User: The target is a thioredoxin family protein from Lactococcus lactis, and the binder is a 68-residue minibinder.

Target: MKIKIKNKKIFFTGRRILILSITIALVTAGGGYFYSRSQTMKETPHLMQKLEENDSKKEVLVFFRPGCPYCEAGKQKIEEISKKAKVPVYYVNTRSEIGKVLVKNFDLKYASTLTVIDSGHFKNIAYADKINGKIVPLTSNIKRVFNDKLNDVH

Starting binder: QHYVYYGPVRPMSMRKIIDEIRRYLESKARGNPAEVREVDRPYDPRGFFPGPSEAAAAADPDARRRAA

Structure prediction before any mutation:
Amino acid sequence: MKIKIKNKKIFFTGRRILILSITIALVTAGGGYFYSRSQTMKETPHLMQKLEENDSKKEVLVFFRPGCPYCEAGKQKIEEISKKAKVPVYYVNTRSEIGKVLVKNFDLKYASTLTVIDSGHFKNIAYADKINGKIVPLTSNIKRVFNDKLNDVH
Amino acid sequence: QHYVYYGPVRPMSMRKIIDEIRRYLESKARGNPAEVREVDRPYDPRGFFPGPSEAAAAADPDARRRAA
């Protein structure tokens, strides 16, 4: 006599909790995946072609490795500052086939490196370091690399 | 401003580097990567490589004395 209402209420409540739990798990996994993708540097598409076609006397290589905490710390600052720069900028994954050869030729010591190429010469500059136990961008170094006098307007 | 890692200015030829990349990619396409070896250097071991401060100390043992 009382069975119908109790069973329906228990079944309905359990099903809603299960569906909600599955929904939360899917949203959390999906959100985490998209957030992780948006935080990772990506190699310049068609990198070899762009390097071959470049006629500028000055260019900047941004070296990175996926999962490198120093590289992740510098990403936003480099993107912000480089957008205002007039120099060609290329992103190089140190683990890519092209990246491996570039790492060798520029004698990189770590992934979080900016290589400034100018008129047959190069210089390597760090863009992140651990300061007071925290990995932070080296904003001055990044600005110096990208601080073309044409970009001092700001 | 204190620069933790700041390499010297060194000569290079972008043409020579591009030619090396091209030779490497062509060799790999033929299935013979031995002509252009991958660089076996511990510079980017998935986050285990030290930061600029540690890398600078390893490359120049006297760096700590100069900084002090």

Where does it sit?

Expert: Its first helix lies against target helices that include Met48, Ile98 and Val101. Its opening loop follows the target strand around Phe122, and its third helix approaches target Tyr110 and Asp129. All structures and outcomes here are computed, with no experiment behind them. Each step swaps binder residues in the baseline, the best design so far.

User: What is the expected effect of serine in place of Arg10 and glutamine in place of Asp44?

Expert: Essentially none is expected, so the baseline stays. Ser10 loses the salt bridge to target Asp107 but keeps the backbone hydrogen bond to target Phe122, while Gln44 reaches target Lys109. The bridge may be dispensable, or its loss offset.

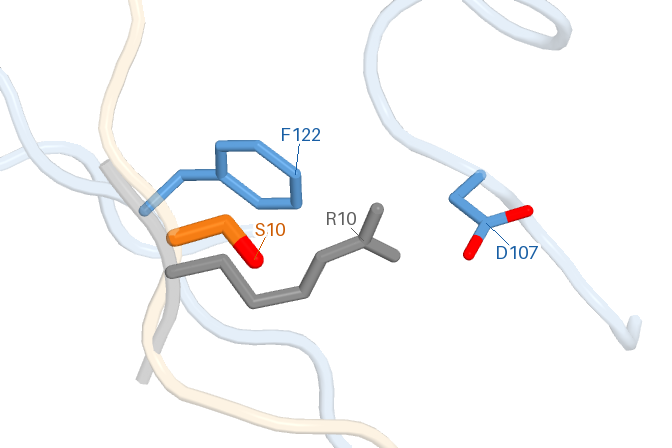
Serine in place of Arg10 near target Asp107 and Phe122, with the old side chain gray, the new orange and the target blue. Only one of the repeated predictions is pictured each time, with dashes for its possible hydrogen bonds; the text follows the consensus of the predictions, so the two can differ.

User: Is the interaction likely to be reinforced by glutamate in place of both Tyr6 and Val9, valine in place of Met12 and tyrosine in place of Pro42?

Expert: Yes, likely reinforced, and this becomes the baseline. Glu6 trades packing on target Ile125 for salt bridges to target Lys123 and Arg144, a natural pairing for an acid. Tyr42 adds packing on target Val103 and Lys104 and a hydrogen bond to Asp107. Glu9 and Val12 lose target Lys123 and Ile117 respectively. No single swap can take the credit.

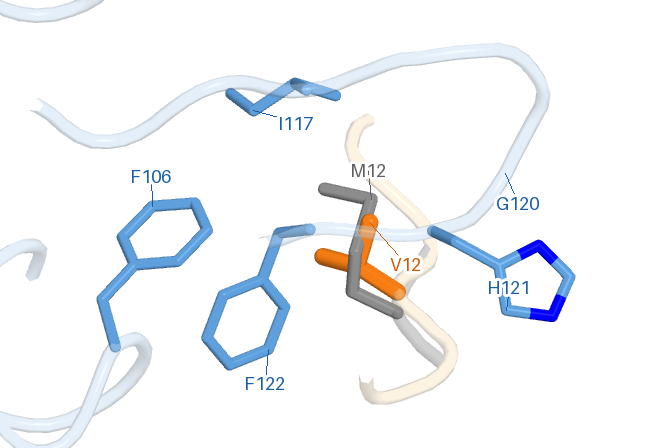
Valine in place of Met12, with target Phe106, Ile117 and Phe122.

User: What happens with aspartate in place of Glu20, histidine in place of Tyr24, tyrosine in place of Phe49 and alanine in place of Pro52?

Expert: Predicted binding is roughly unchanged, and none is kept. As the pose shifts, His24 and Tyr49 gain hydrogen bonds to target Glu97 and Thr94 respectively. The shorter Asp20 loses its bridge to target Lys104, and Ala52 leaves the target's Tyr110 patch. Gains and losses may cancel.

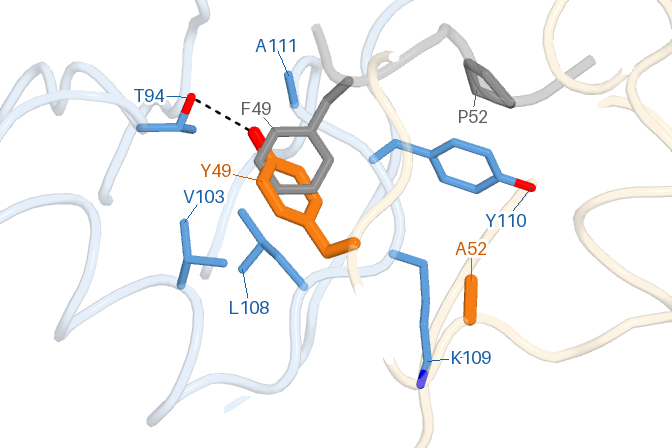
Tyrosine in place of Phe49 and alanine in place of Pro52, with target Thr94, Lys109 and Tyr110.

User: Assess whether phenylalanine in place of Glu9 and aspartate in place of Pro11 damage binding.

Expert: They don't; modelled binding is stable, and the baseline stands. Phe9 leaves target His121 for Lys123, Leu150 and Val153, while Asp11 hydrogen-bonds to that histidine. The added contacts bring no evident benefit.

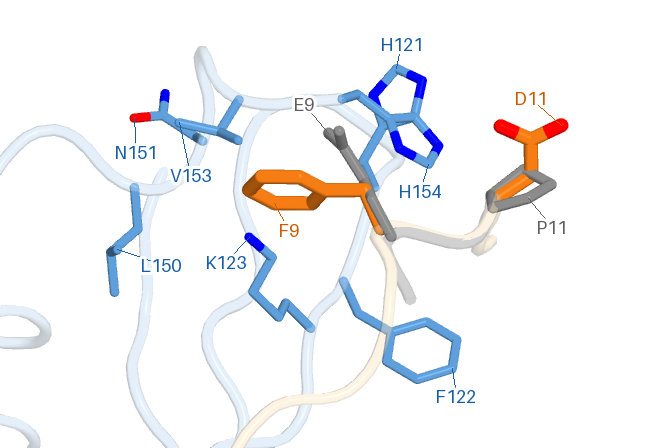
Phenylalanine in place of Glu9 and aspartate in place of Pro11, with target His121, Lys123 and Leu150.

User: What should arginine in place of Tyr5 and leucine in place of Phe49 do?

Expert: They are expected to have no real effect, so neither stays. Arg5 keeps the backbone bond to target Ala126 and turns a hydrogen bond with target Asp129 into a salt bridge. Leu49 loses the ring's packing on target Val103 and Lys109 through Ala111, perhaps offsetting that.

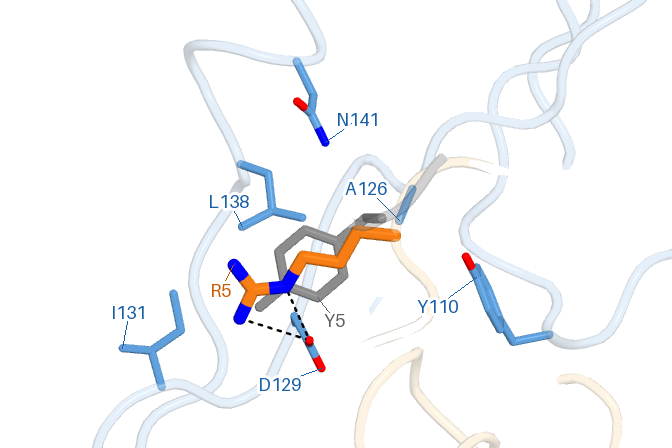
Arginine in place of Tyr5, with target Ala126, Asp129 and Leu138.

User: Would isoleucine in place of Leu25 and valine in place of Phe48 reinforce the interaction?

Expert: Yes, the predicted interaction is stronger, making this the baseline. Ile25 still rests on target Glu97, while Val48 sits on target Tyr110 instead of Arg65 and Pro69. The pose shifts, and binder Arg46 and Gly47 form backbone bonds to target Arg65 and Ala111. A smaller side chain may let this loop settle, though neither swap is isolated.

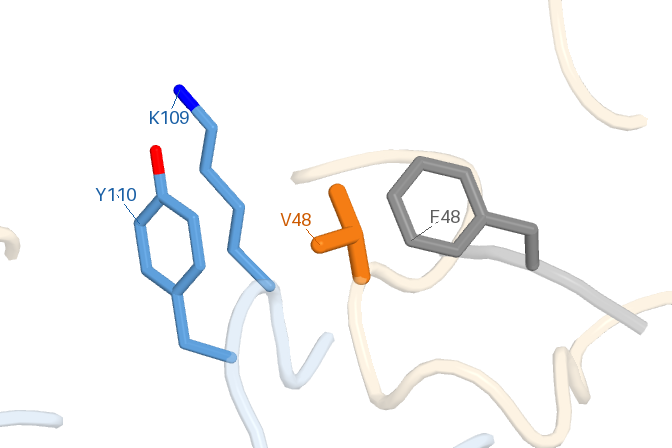
Valine in place of Phe48, with target Lys109 and Tyr110.

User: What if we go with proline in place of Val4 and aspartate in place of Val48?

Expert: Predicted binding gets weaker, so both are dropped. Pro4 and Asp48 gain backbone bonds to target Tyr110 and Arg65 respectively, but position 48 stops packing on Tyr110 and the bonds from binder Arg46 and Gly47 vanish. An acid may suit that aromatic surface poorly.

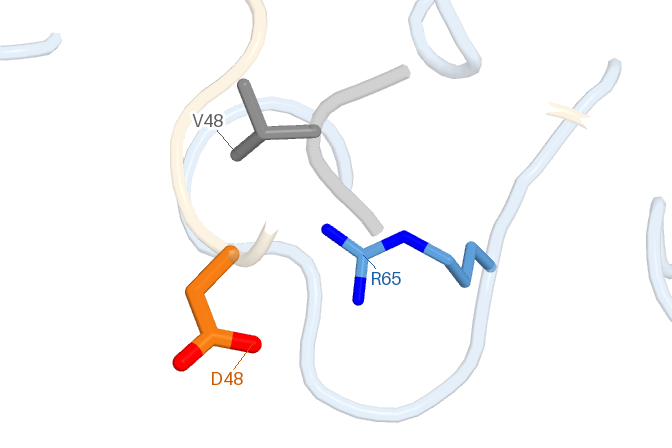
Aspartate in place of Val48, with target Arg65.

User: Do phenylalanine in place of Tyr42 and isoleucine in place of Pro52 damage binding?

Expert: They do; modelled binding suffers, and the baseline holds. Phe42 still packs on target Lys104, and position 52 remains marginal. The swapped residues explain little, although binder Arg46 and Gly47 again lose their backbone bonds.

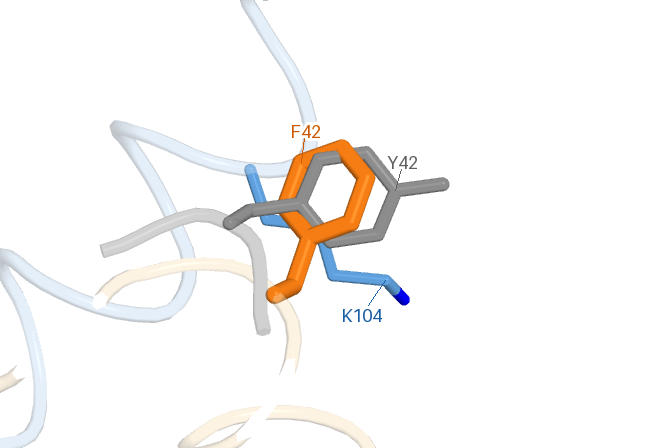
Phenylalanine in place of Tyr42, with target Lys104.

User: What is expected from aspartate in place of both Glu26 and Asn32, phenylalanine in place of Tyr42 and glutamate in place of Asp44?

Expert: Little change in binding is expected, and nothing carries forward. Positions 26 and 32 stay clear of the target, Glu44 only grazes target Lys100, and Phe42 keeps target Lys104. The tyrosine hydroxyl seems unnecessary here.

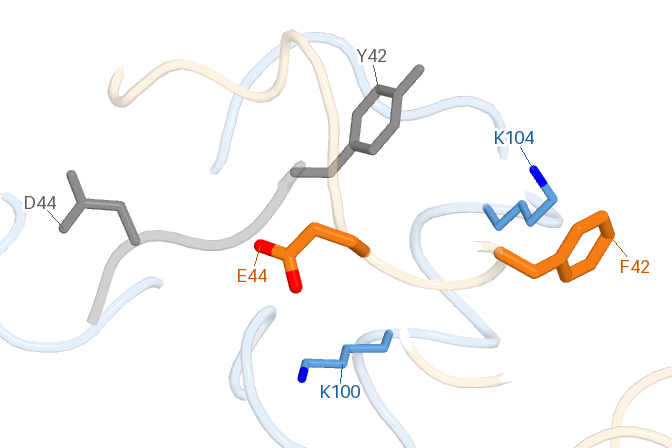
Phenylalanine in place of Tyr42 and glutamate in place of Asp44, with target Lys100 and Lys104.

User: Is the interaction reinforced by proline in place of Glu38, phenylalanine in place of Tyr42 and arginine in place of Ser53?

Expert: No, it is likely undermined, so these are discarded. In a shifted pose, Phe42 packs broadly around target Tyr110 and Arg53 bridges to target Asp129. However, Pro38 forfeits the bridge to target Lys104, and proline may disturb the binder's second helix.

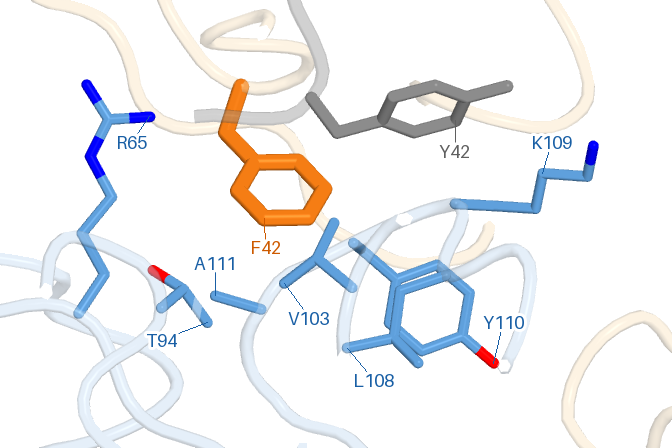
Phenylalanine in place of Tyr42, with target Arg65, Val103 and Tyr110.

User: What happens with proline in place of both Val4 and Glu38, and glutamate in place of Ile25?

Expert: Predicted binding gets much weaker, and the baseline stays. Pro4 remains peripheral, and Pro38 again loses the bridge to target Lys104. Glu25 gives up packing on target Glu97, plausibly because the two acids repel.

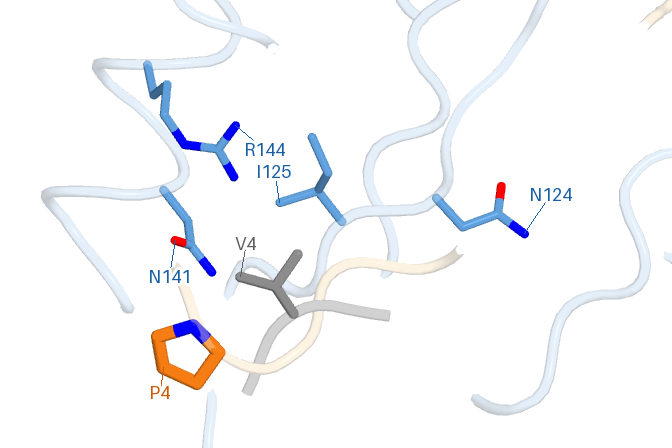
Proline in place of Val4, with target Asn141 and Arg144.

User: Assess isoleucine in place of Arg10, tryptophan in place of Tyr42, methionine in place of Val48 and arginine in place of Pro52 for damage to binding.

Expert: Modelled binding suffers, so none stays. Ile10 bonds to the target's Phe122 backbone but cannot bridge to Asp107. Met48 of the binder leaves target Tyr110 to join Trp42 on target Lys104, and Arg52 makes no lasting contact. The bulkier side chains may drive the accompanying shift in pose.

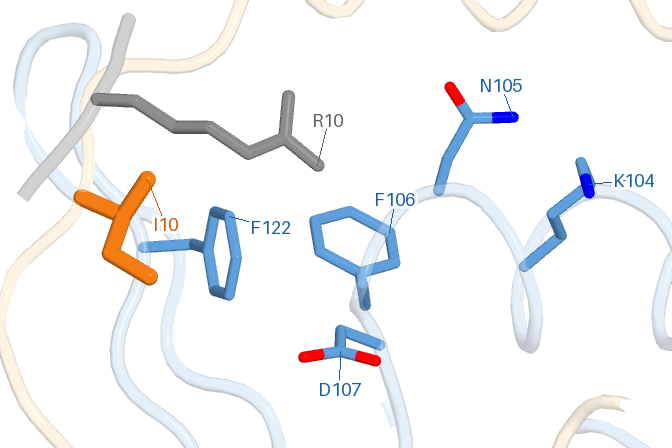
Isoleucine in place of Arg10, with target Asp107 and Phe122.

User: What is the expected effect of phenylalanine in place of both Arg10 and Tyr43, proline in place of Ile17 and serine in place of Gly47?

Expert: They are expected to diminish binding and are dropped. On the target, Phe10 loses Asp107, Phe43 loses Arg95 and Lys100, Pro17 loses Phe106, and Ser47 loses the Ala111 backbone bond. Proline could also distort the binder's first helix.

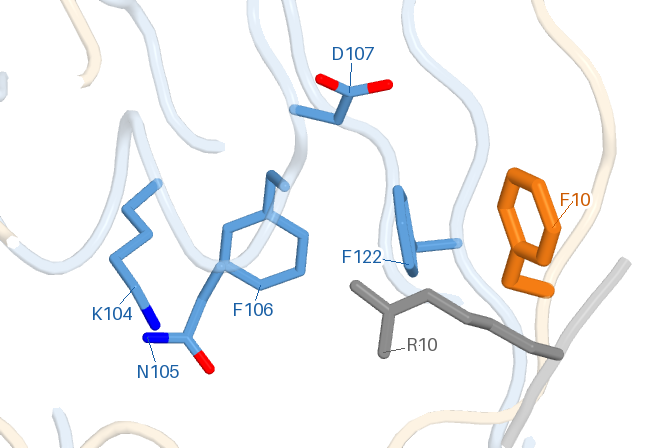
Phenylalanine in place of Arg10, with target Asp107 and Phe122.

User: Would glutamine in place of Glu6, valine in place of Ile17, histidine in place of Tyr24 and leucine in place of Asp40 reinforce the interaction?

Expert: No, they likely undermine it, and the baseline remains. Neutral Gln6 loses the salt bridge to target Lys123, a plausible cost. Val17 slips off target Phe106, His24 adds a hydrogen bond to target Glu97, and Leu40 has no lasting partner.

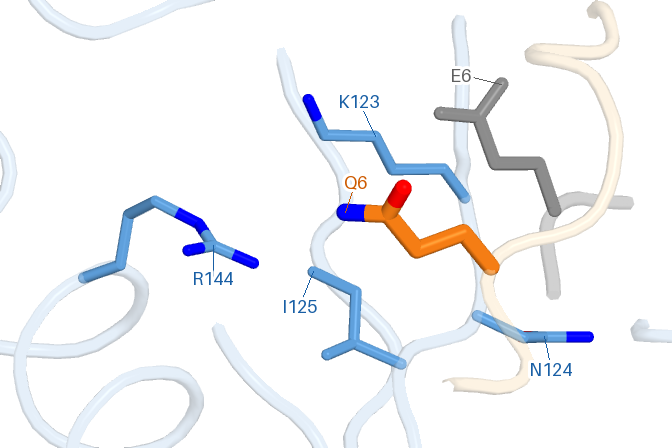
Glutamine in place of Glu6, with target Lys123 and Arg144.

User: What if we go with histidine in place of Arg10 and arginine in place of Ile21?

Expert: Predicted binding falls sharply, so neither is kept. Ile21 nestles among target Met48, Ile98 and Val101; Arg21 loses Ile98 and brings charge into this greasy patch. His10 loses the bridge to target Asp107, but so does Ser10 without evident harm, making Arg21 the likelier cause.

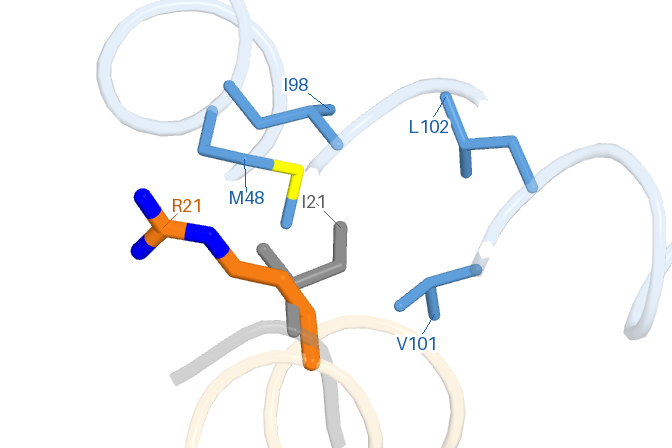
Arginine in place of Ile21, with target Met48, Ile98 and Val101.

User: Do valine in place of Ile17 and arginine in place of both Ile25 and Ala56 damage binding?

Expert: They don't; predicted binding improves, giving a new baseline. The pose shifts, and Arg25 turns simple packing on target Glu97 into a salt bridge while also touching Ile98. Arg56, at a previously idle position, bridges to target Asp129. Val17 again loses target Phe106, so the charge pairs are the more plausible source of the gain.

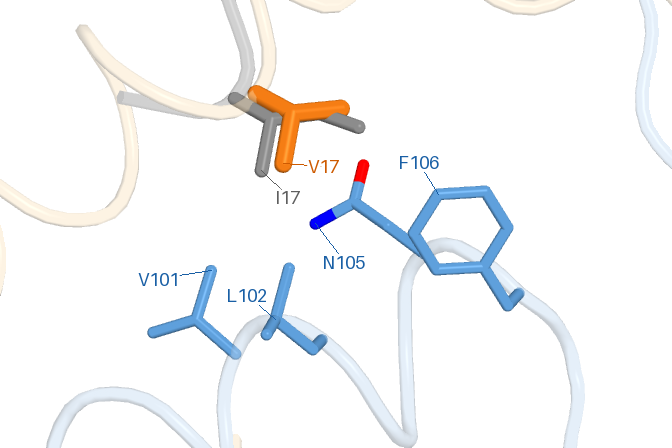
Valine in place of Ile17, with target Asn105 and Phe106.

User: What is expected from glutamine in place of Pro8, valine in place of Arg25, glutamate in place of Phe49 and histidine in place of Pro52?

Expert: Binding is expected to diminish greatly, so all are dropped. Val25 loses the bridge to target Glu97. Glu49 pairs with target Arg65 but abandons Tyr110 and the backbone bonds to Lys109 and Ala111. His52 loses the proline's packing on target Tyr70, Tyr110 and Asp129, while position 8 stays marginal.

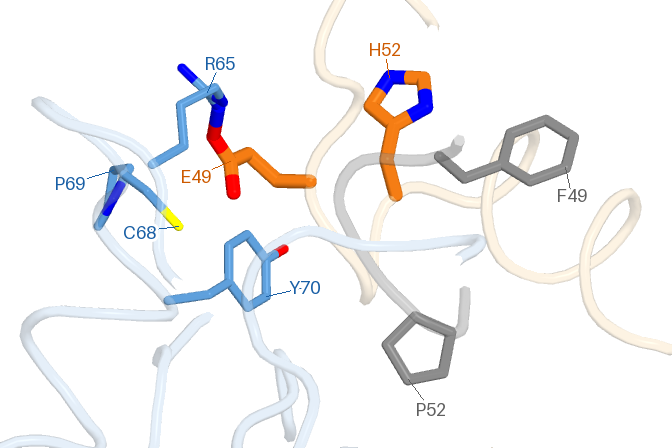
Glutamate in place of Phe49 and histidine in place of Pro52, with target Arg65 and Tyr70.

User: Is the interaction likely reinforced by histidine in place of Arg10 and glutamate in place of Tyr24?

Expert: No, it is likely undermined severely, and the baseline stays. Glu24 loses the ring's packing on target Glu97 and Val101, perhaps through charge repulsion. The pose shifts, and His10 loses both target Asp107 and the Phe122 backbone bond.

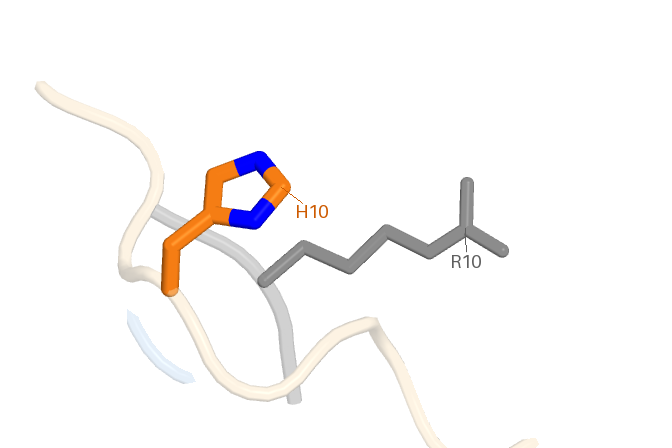
Histidine in place of Arg10, with no target residue near enough to draw.

User: Which design is best overall?

Expert: The last baseline, which has a confidently modelled interface and far better predicted binding than the start. It carries Glu6, Glu9, Val12, Val17, Arg25, Tyr42, Val48 and Arg56.

Final binder: QHYVYEGPERPVSMRKVIDEIRRYRESKARGNPAEVREVDRYYDPRGVFPGPSEARAAADPDARRRAA

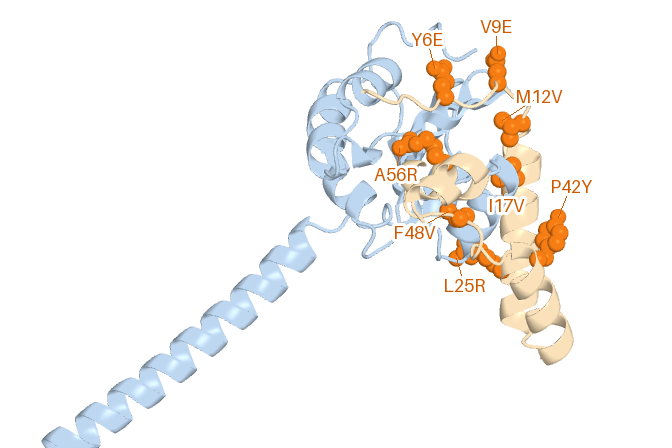
The final complex, with the target pale blue, the binder pale orange and side chains that differ from the start as orange spheres.

User: What does this target want from a binder?

Expert: The predictions favor a hydrophobic core flanked by matched charges, though every step combines swaps, so individual roles are inferred. The first helix does best with nonpolar Ile21 against target Met48, Ile98, Val101 and Leu102, and a ring at position 24. They favor an acid at 6 facing target Lys123 and Arg144, and arginines at 25 and 56 facing target Glu97 and Asp129.

Backbone bonds anchor binder positions 5, 7, 10 and 12 along the target's strand. Near target Tyr110, the best design has small, nonpolar Val48, with Phe49 and Pro52. The predictions disfavor charge at 21, acids at 24, 25, 48 or 49, and prolines at helical positions 17 and 38.